# Shaping a minibinder against a Solibacillus DUF2691 protein

The binder covers a patch of strands and loops on a DUF2691 domain-containing protein from Solibacillus, where aromatic and aliphatic side chains lie among polar and acidic ones. It is 69 residues long and meets this surface with helices 1 and 3.

Target sequence: MRGLSFEIPNQHGRYLYEILEAIDIRAYFWKSEAEEAYYIENNQLDEAMFPQPYTYTGEELYNRISVKDYYVLFTDLKAFKDKLHVQDIATYEEFLNCQCEIVLLIVDSAYVTIYVKDQHVTERIYRKAVQNRYENIVYITDENDLRTTLTSF

Starting binder: QSFLELYIELEDPMREYFKILQTKSPDSPEAQAALAKIEDYLASLPPDVAAALREFFERRLARWDRANQ

Predicted structure:
Amino acid sequence: MRGLSFEIPNQHGRYLYEILEAIDIRAYFWKSEAEEAYYIENNQLDEAMFPQPYTYTGEELYNRISVKDYYVLFTDLKAFKDKLHVQDIATYEEFLNCQCEIVLLIVDSAYVTIYVKDQHVTERIYRKAVQNRYENIVYITDENDLRTTLTSF
Amino acid sequence: QSFLELYIELEDPMREYFKILQTKSPDSPEAQAALAKIEDYLASLPPDVAAALREFFERRLARWDRANQ
């Protein structure tokens, strides 16, 4: 069991929060890479949520994703328990061999892929996705995983 | 119609186009038909709005190029 995939609506909202509230966001440091996501102000795209690569504390990420509406085109967020172990990860093998616990990828405003080491966390995210009525919820396994890289592009 | 709604409307034909490119060349009839939908949509808009949305499409093309280079 590697994780989950599902589809969120092509719409603004708080989908990063909806997905991640299944877990203790504040317990992790979050490495942000290759983002294209914008807050909504006056029914328009406003400032970038993640203007450059950066590692957020769990409190900082929680505050960025939990209040205002936004539109996510691409997201690449990687969770680590310890700030000193934050590193770049490009492959599933690298994910397994480092201290990264969660990889959250969103592509084309709708396609969500989540890799998780702790399968109790996978189960909580699965239940949240069902509750939120997200579409095409599928477990990712060694046999069905078509990804060659763990990046949002 | 708000600018945000115009961004959201462009995303659907863009997703179709890049889904086709997963298995077909950009020169294929399927890819060209999907691209034409994007171009027709942009042509239907005021020039300054169309230019802003074209920048968005160009960024997505750049991401695709990086993934396939």

Every structure and effect on binding here is a computational prediction, not a measurement. Each mutant edits the current lead, initially the starting binder, and its edits carry forward only if it becomes the lead.

## Mutant 1

Binder Tyr7, in helix 1, rests against target Leu45. Would you expect p.Tyr7Ile to destabilise the complex?

Result: No, predicted stability stays about the same. Ile7 only grazes target Leu45, Tyr71 and Leu73, suggesting that the ring is dispensable.

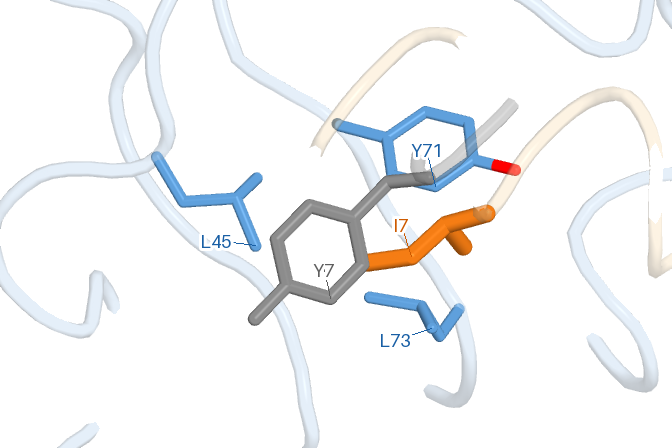
The p.Tyr7Ile edit, old side chain gray and new orange, with target Leu45, Tyr71 and Leu73 in blue. Here and below, any dashes link polar atoms that lie close in one sampled model; the discussion ignores those that don't recur across predictions.

## Mutant 2

Binder Arg66, in helix 3, makes no lasting target contact. How would you characterise the impact of p.Arg66Ala on the bound state?

Result: The modelled bound state is greatly stabilised, and this becomes the current lead. Ala66 also makes no contact, so the effect is probably indirect. Binder Glu11 gains a hydrogen bond to target Asn10, and binder Phe56 reaches target Leu45.

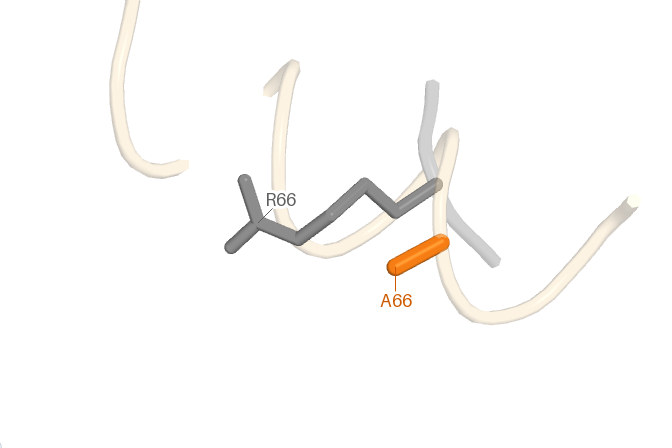
The p.Arg66Ala edit, with no target residue near enough to draw.

## Mutant 3

In helix 1, binder Leu4 and Ile8 together cover target Asn10, His12 and Tyr71, while Glu11 hydrogen-bonds to target Asn10 and Ser109. Would p.Leu4Met/p.Ile8Val/p.Glu11Asp raise or lower binding?

Result: Lower it sharply, by prediction. The binder cannot be placed reliably, so contacts offer no explanation.

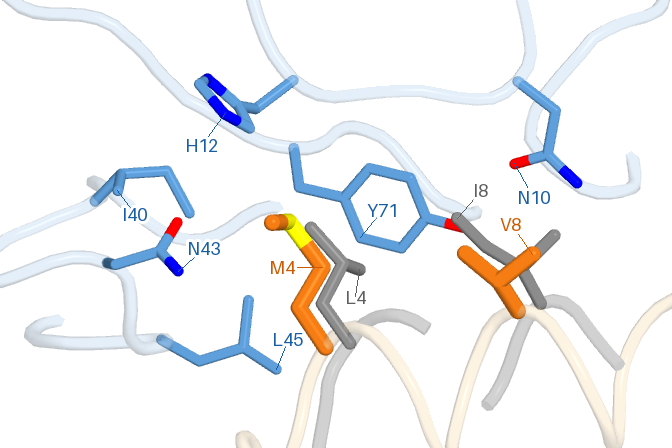
Edits p.Leu4Met/p.Ile8Val near target Asn10, His12 and Tyr71.

## Mutant 4

Binder Glu11 hydrogen-bonds to target Asn10 and Ser109 but lies near the like-charged target Asp108. Binder Arg15 salt-bridges that aspartate and touches target Tyr111. Does p.Glu11Gln/p.Arg15Ala improve complementarity?

Result: Yes, predicted binding improves, giving a new lead. Gln11 meets target Tyr71, and Ala15 still touches target Asp108 and Tyr111. Relieving charge repulsion may outweigh losing the salt bridge, though neither edit is tested alone.

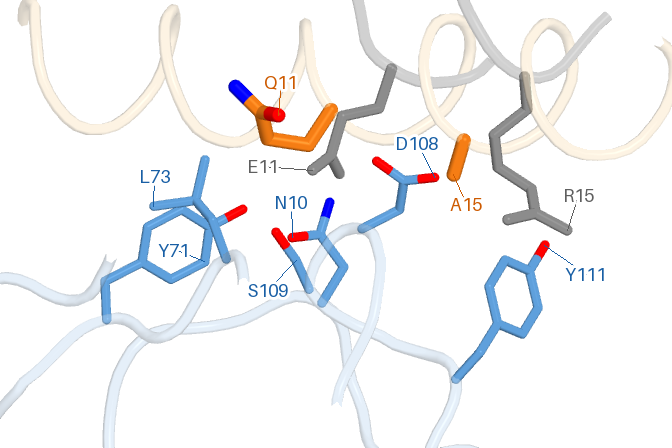
Edits p.Glu11Gln/p.Arg15Ala near target Tyr71, Asp108 and Tyr111.

## Mutant 5

Binder Phe18, in helix 1, only brushes target Asp108. Would you expect p.Phe18Gln to destabilise the complex?

Result: Yes, the complex is likely much less stable. No dependable binding arrangement emerges. So slight a contact hardly explains this; the ring may support the binder's own fold.

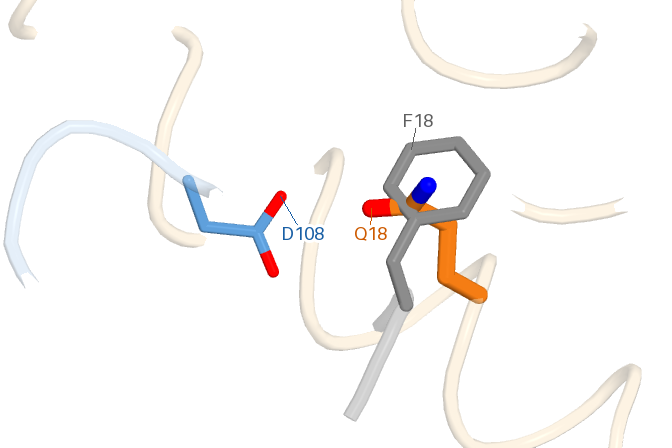
The p.Phe18Gln edit beside target Asp108.

## Mutant 6

Binder Ala15 touches target Asp108 and Tyr111, and Ala67, in helix 3, touches target Phe153. How does p.Ala15Asn/p.Ala67Ile affect the bound state?

Result: The modelled bound state is strongly destabilised. Asn15 hydrogen-bonds to the target Asp108 backbone but leaves Tyr111, Ile67 keeps its partner, and binder Ile8 loses packing against target Asn10. Either larger side chain may crowd a close fit.

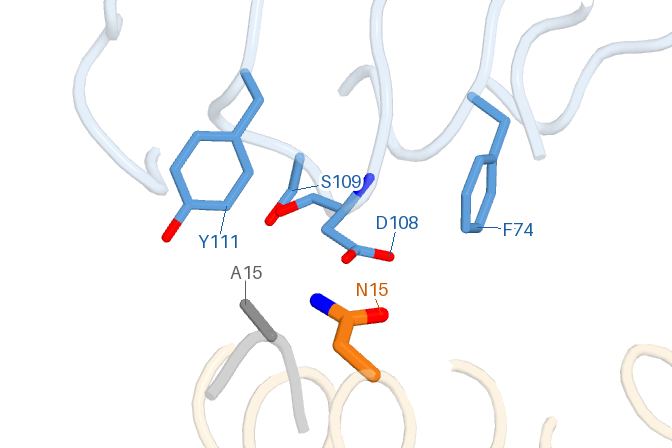
The p.Ala15Asn edit near target Asp108 and Tyr111.

## Mutant 7

Binder Ser2, in a loop, hydrogen-bonds to target Asn43. Binder Tyr7 now lies against target Leu45, Tyr71 and Leu73, while Phe57, in helix 3, has no regular target partner. Would p.Ser2Thr/p.Tyr7Leu/p.Phe57Tyr raise or lower binding?

Result: Raise it, by prediction, and this becomes the lead. Leu7 keeps the same partners, Thr2 only skims target Asn43, and Tyr57 stays unengaged. Binder Phe3 gains target Leu45, and binder Leu4 regains target His12 and Tyr71. Leucine may seat helix 1 better, but the edits cannot be separated.

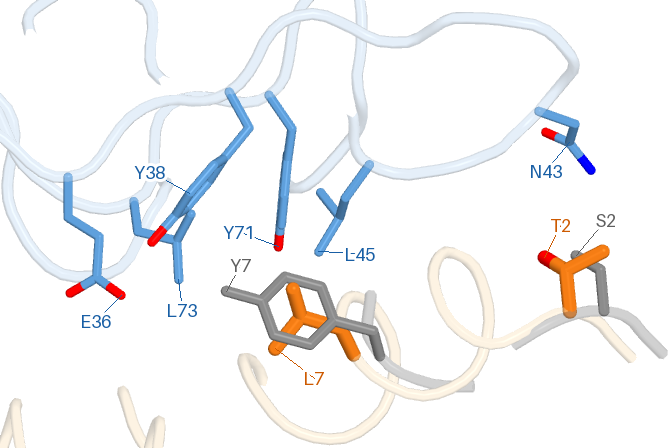
Edits p.Ser2Thr/p.Tyr7Leu near target Asn43, Leu45, Tyr71 and Leu73.

## Mutant 8

Binder Arg63, in helix 3, leans on target Phe74. Does p.Arg63Ile improve complementarity?

Result: No, predicted binding is essentially unchanged. Ile63 touches target Phe74 and Phe153, so nonpolar contact seems sufficient here.

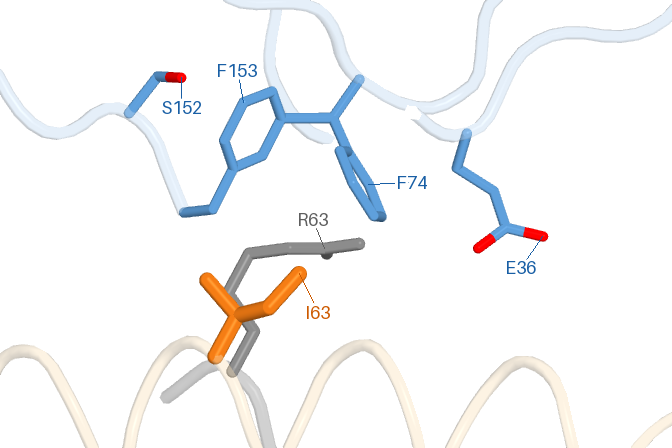
The p.Arg63Ile edit near target Phe74 and Phe153.

## Mutant 9

Binder Phe18 and Lys19 graze target Asp108 and Tyr111 respectively, and binder Arg63 meets target Phe74. Would you expect p.Phe18Leu/p.Lys19Ala/p.Arg63Lys to destabilise the complex?

Result: Yes, the complex is likely destabilised. Leu18 and Ala19 lose touch with the target, although Lys63 adds target Phe153. Other mutants tolerate changes at positions 19 and 63, making loss of Phe18 the main suspect.

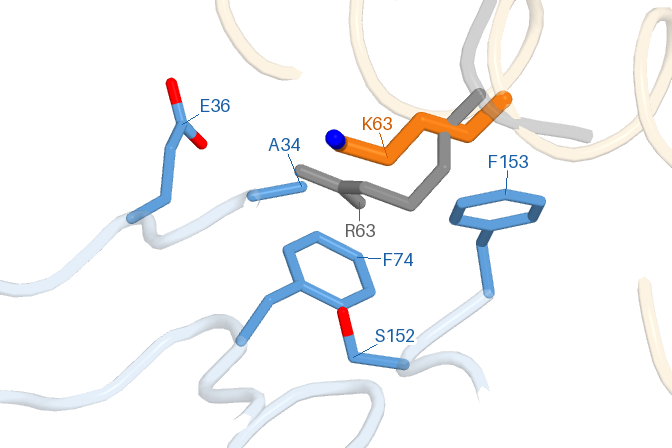
The p.Arg63Lys edit near target Phe74 and Phe153.

## Mutant 10

Binder Leu4 nestles among target His12, Ile40, Asn43, Leu45 and Tyr71. Binder Ile8 touches target Asn10 and Tyr71, and binder Gln11 contacts target Tyr71 and Leu73 and hydrogen-bonds to Ser109. How does p.Leu4Tyr/p.Ile8Val/p.Gln11Val affect the bound state?

Result: The modelled bound state is about as stable. Tyr4 hydrogen-bonds to target His12, Val8 keeps its partners, and Val11 meets target Asn10, Tyr71 and Asp108. The gains may offset the lost Ser109 bond.

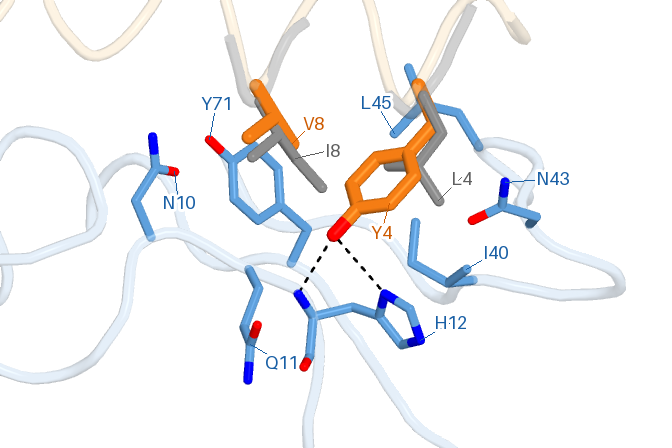
Edits p.Leu4Tyr/p.Ile8Val near target Asn10, His12 and Tyr71.

## Mutant 11

Binder Thr2 skims target Asn43, part of the patch around binder Leu4. Would p.Thr2Gln/p.Leu4Ile raise or lower binding?

Result: Neither; predicted binding holds steady. Gln2 stays peripheral, and Ile4 keeps target Ile40, Leu45 and Tyr71 while losing His12 and Asn43. The retained hydrophobic contacts may be enough.

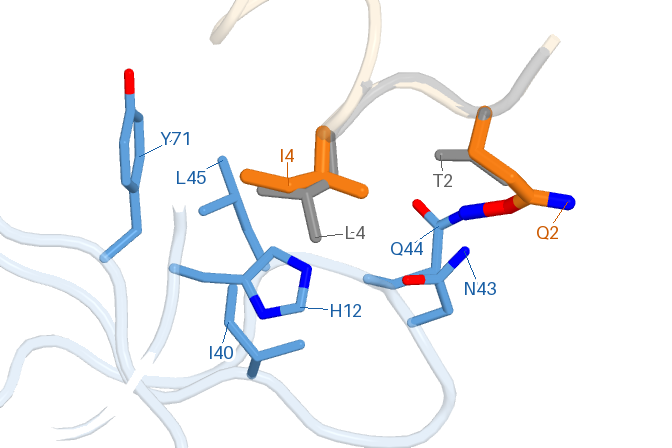
Edits p.Thr2Gln/p.Leu4Ile near target Ile40, Asn43 and Leu45.

## Mutant 12

Binder Thr2 skims target Asn43, binder Gln11 hydrogen-bonds to target Ser109, and Pro13, in helix 1, has no consistent target contact. Does p.Thr2Ser/p.Gln11Ala/p.Pro13Leu improve complementarity?

Result: No, predicted binding is about the same. Ser2 and Leu13 add no contacts, and Ala11 only brushes the target, suggesting that glutamine's hydrogen bond is optional.

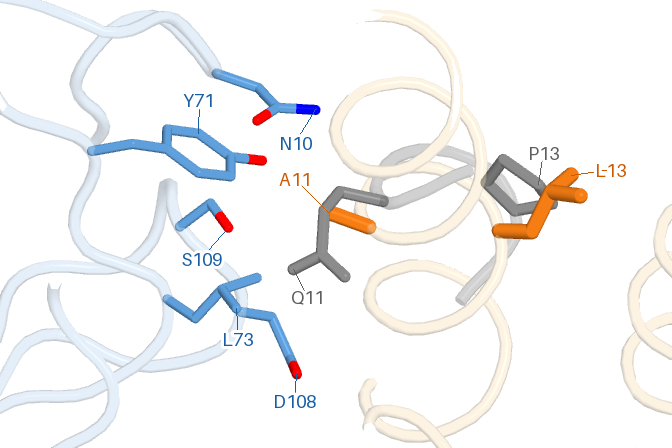
Edits p.Gln11Ala/p.Pro13Leu with target Tyr71, Leu73 and Ser109.

## Mutant 13

Binder Phe3 covers target Leu45, and binder Ile8 sits against target Asn10 and Tyr71. Would you expect p.Phe3Arg/p.Ile8Phe to destabilise the complex?

Result: Yes, it is likely destabilised. Arg3 finds no partner, Phe8 reaches target Gln11 and His12, and binder Leu4 loses target His12 and Tyr71. The new ring may displace Leu4, and uncovering Leu45 may also be costly.

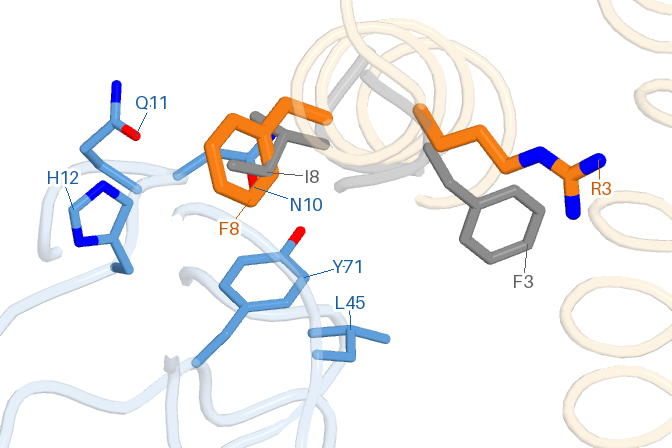
Edits p.Phe3Arg/p.Ile8Phe near target His12, Leu45 and Tyr71.

## Mutant 14

Binder Thr2 skims target Asn43, binder Leu7 meets target Leu45, Tyr71 and Leu73, and Phe56, in helix 3, meets target Tyr38 and Leu73. How does p.Thr2Asn/p.Leu7Val/p.Phe56Met affect the bound state?

Result: The modelled bound state is destabilised. Asn2 hydrogen-bonds to the target Asn43 backbone, but Val7 no longer reaches target Leu73 and Met56 scarcely does. Thinner hydrophobic cover is a plausible cause.

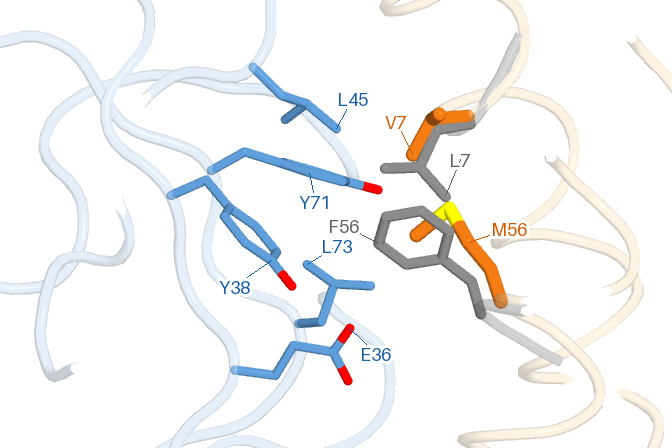
Edits p.Leu7Val/p.Phe56Met near target Tyr38, Leu45 and Leu73.

## Mutant 15

Binder Ile8 touches target Asn10 and Tyr71, and binder Phe56 touches target Tyr38 and Leu73. Arg60, in helix 3, salt-bridges target Asp108 and hydrogen-bonds to the target Phe153 backbone. Would p.Ile8Gln/p.Phe56Met/p.Arg60Thr raise or lower binding?

Result: It is predicted to lower binding greatly. Gln8 adds a bond to the target Asn10 backbone, but Met56 loses target Leu73 and Thr60 reaches only target Phe74. Losing arginine's polar links probably contributes.

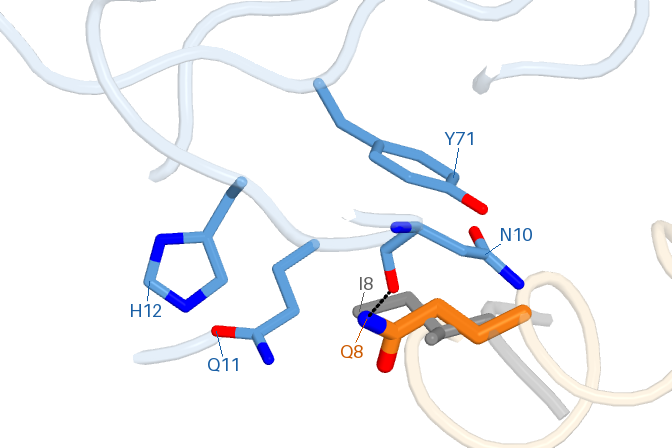
The p.Ile8Gln edit near target Asn10 and Tyr71.

## Mutant 16

In helix 1, binder Asp12 hydrogen-bonds to target Asn10, while Lys19 and Gln22 graze target Tyr111 and Phe153 respectively. Does p.Asp12Asn/p.Lys19Gln/p.Gln22Leu improve complementarity?

Result: No, computed binding hardly moves. Asn12 keeps the bond, Gln19 settles against target Tyr111, and Leu22 remains marginal. Neither removed charge appears essential.

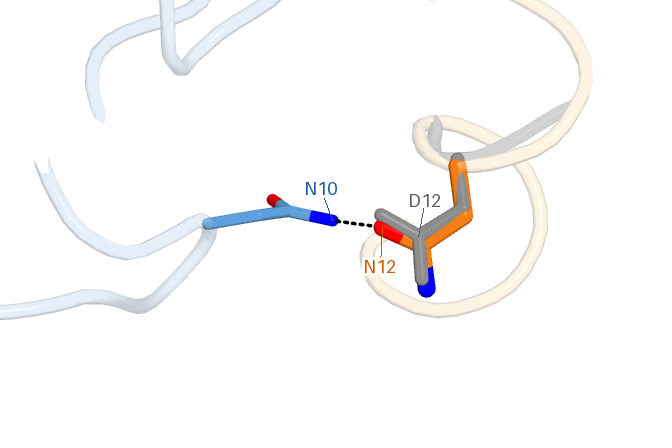
The p.Asp12Asn edit beside target Asn10.

## Mutant 17

Binder Asp12 hydrogen-bonds to target Asn10. Would you expect p.Asp12Ser to destabilise the complex?

Result: No, stability likely stays the same. Ser12 preserves the bond, so a small, neutral polar group seems adequate.

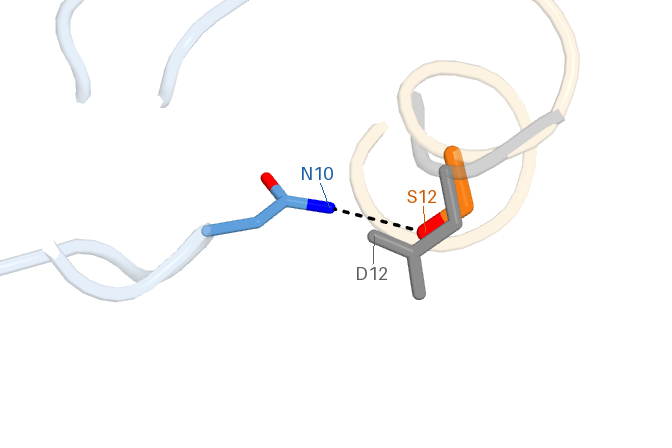
The p.Asp12Ser edit beside target Asn10.

## Mutant 18

Binder Ala15 rests against target Asp108. How would you characterise the impact of p.Ala15Gly on the bound state?

Result: Its predicted stability is essentially unaltered. Gly15 only brushes target Asp108 and Tyr111, suggesting that the methyl group contributes little.

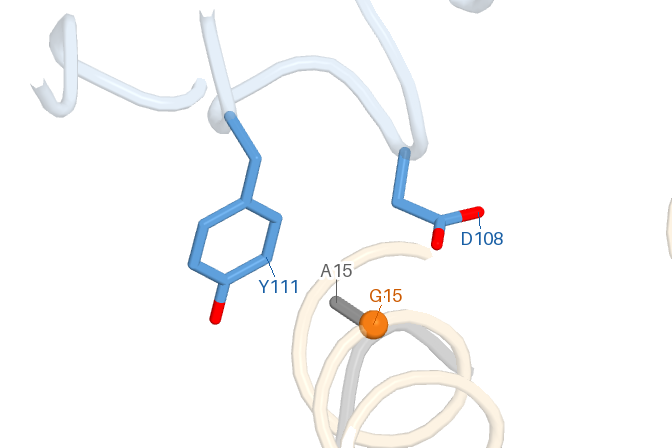
The p.Ala15Gly edit near target Asp108 and Tyr111.

## Mutant 19

Binder Arg59 and Arg60 salt-bridge target Glu36 and Asp108 respectively, and binder Arg63 leans on target Phe74. Would p.Arg59Lys/p.Arg60Tyr/p.Arg63Ile raise or lower binding?

Result: Lower it steeply, by prediction. Tyr60 touches target Leu73, Phe74 and Phe153 and bonds to the Asp108 backbone, but cannot pair with its charge. Lys59 keeps its bridge and p.Arg63Ile alone is neutral, so losing Arg60 is the likeliest cause.

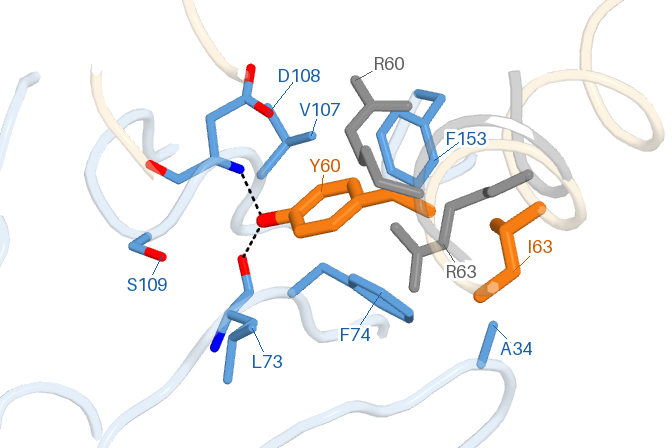
Edits p.Arg60Tyr/p.Arg63Ile near target Phe74, Asp108 and Phe153.

## What this target wants

The best design is mutant 7, predicted to bind far better than the start. It carries p.Ser2Thr/p.Tyr7Leu/p.Glu11Gln/p.Arg15Ala/p.Phe57Tyr/p.Arg66Ala.

Final binder: QTFLELLIELQDPMAEYFKILQTKSPDSPEAQAALAKIEDYLASLPPDVAAALREFYERRLARWDAANQ

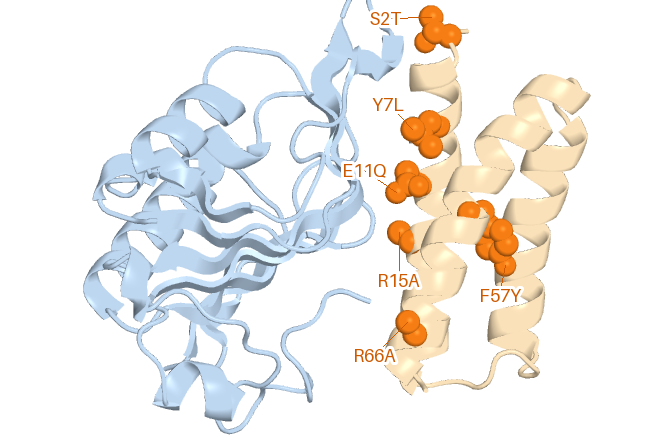
The final complex, target pale blue and binder pale orange, with side chains changed from the start as orange spheres.

The predictions favour hydrophobic cover over target Leu45, Tyr71 and Leu73, supplied by binder Phe3, Leu4, Leu7, Ile8 and Phe56. They also favour binder Arg60 opposite target Asp108, while a positive side chain at position 59 pairs with target Glu36.

Elsewhere on the binder, they favour a neutral residue at 11, a small one at 15, and Phe18 and Ala66, both probably acting indirectly. Every variant at 12 keeps a hydrogen bond to target Asn10, and position 63 accepts isoleucine.

They argue against replacing binder Phe18 or Arg60. With less certainty, because the edits come in combination, they disfavour thinning the cover at 7 and 56, enlarging the alanines at 15 and 67, and pairing a charge at 3 with a bulky ring at 8.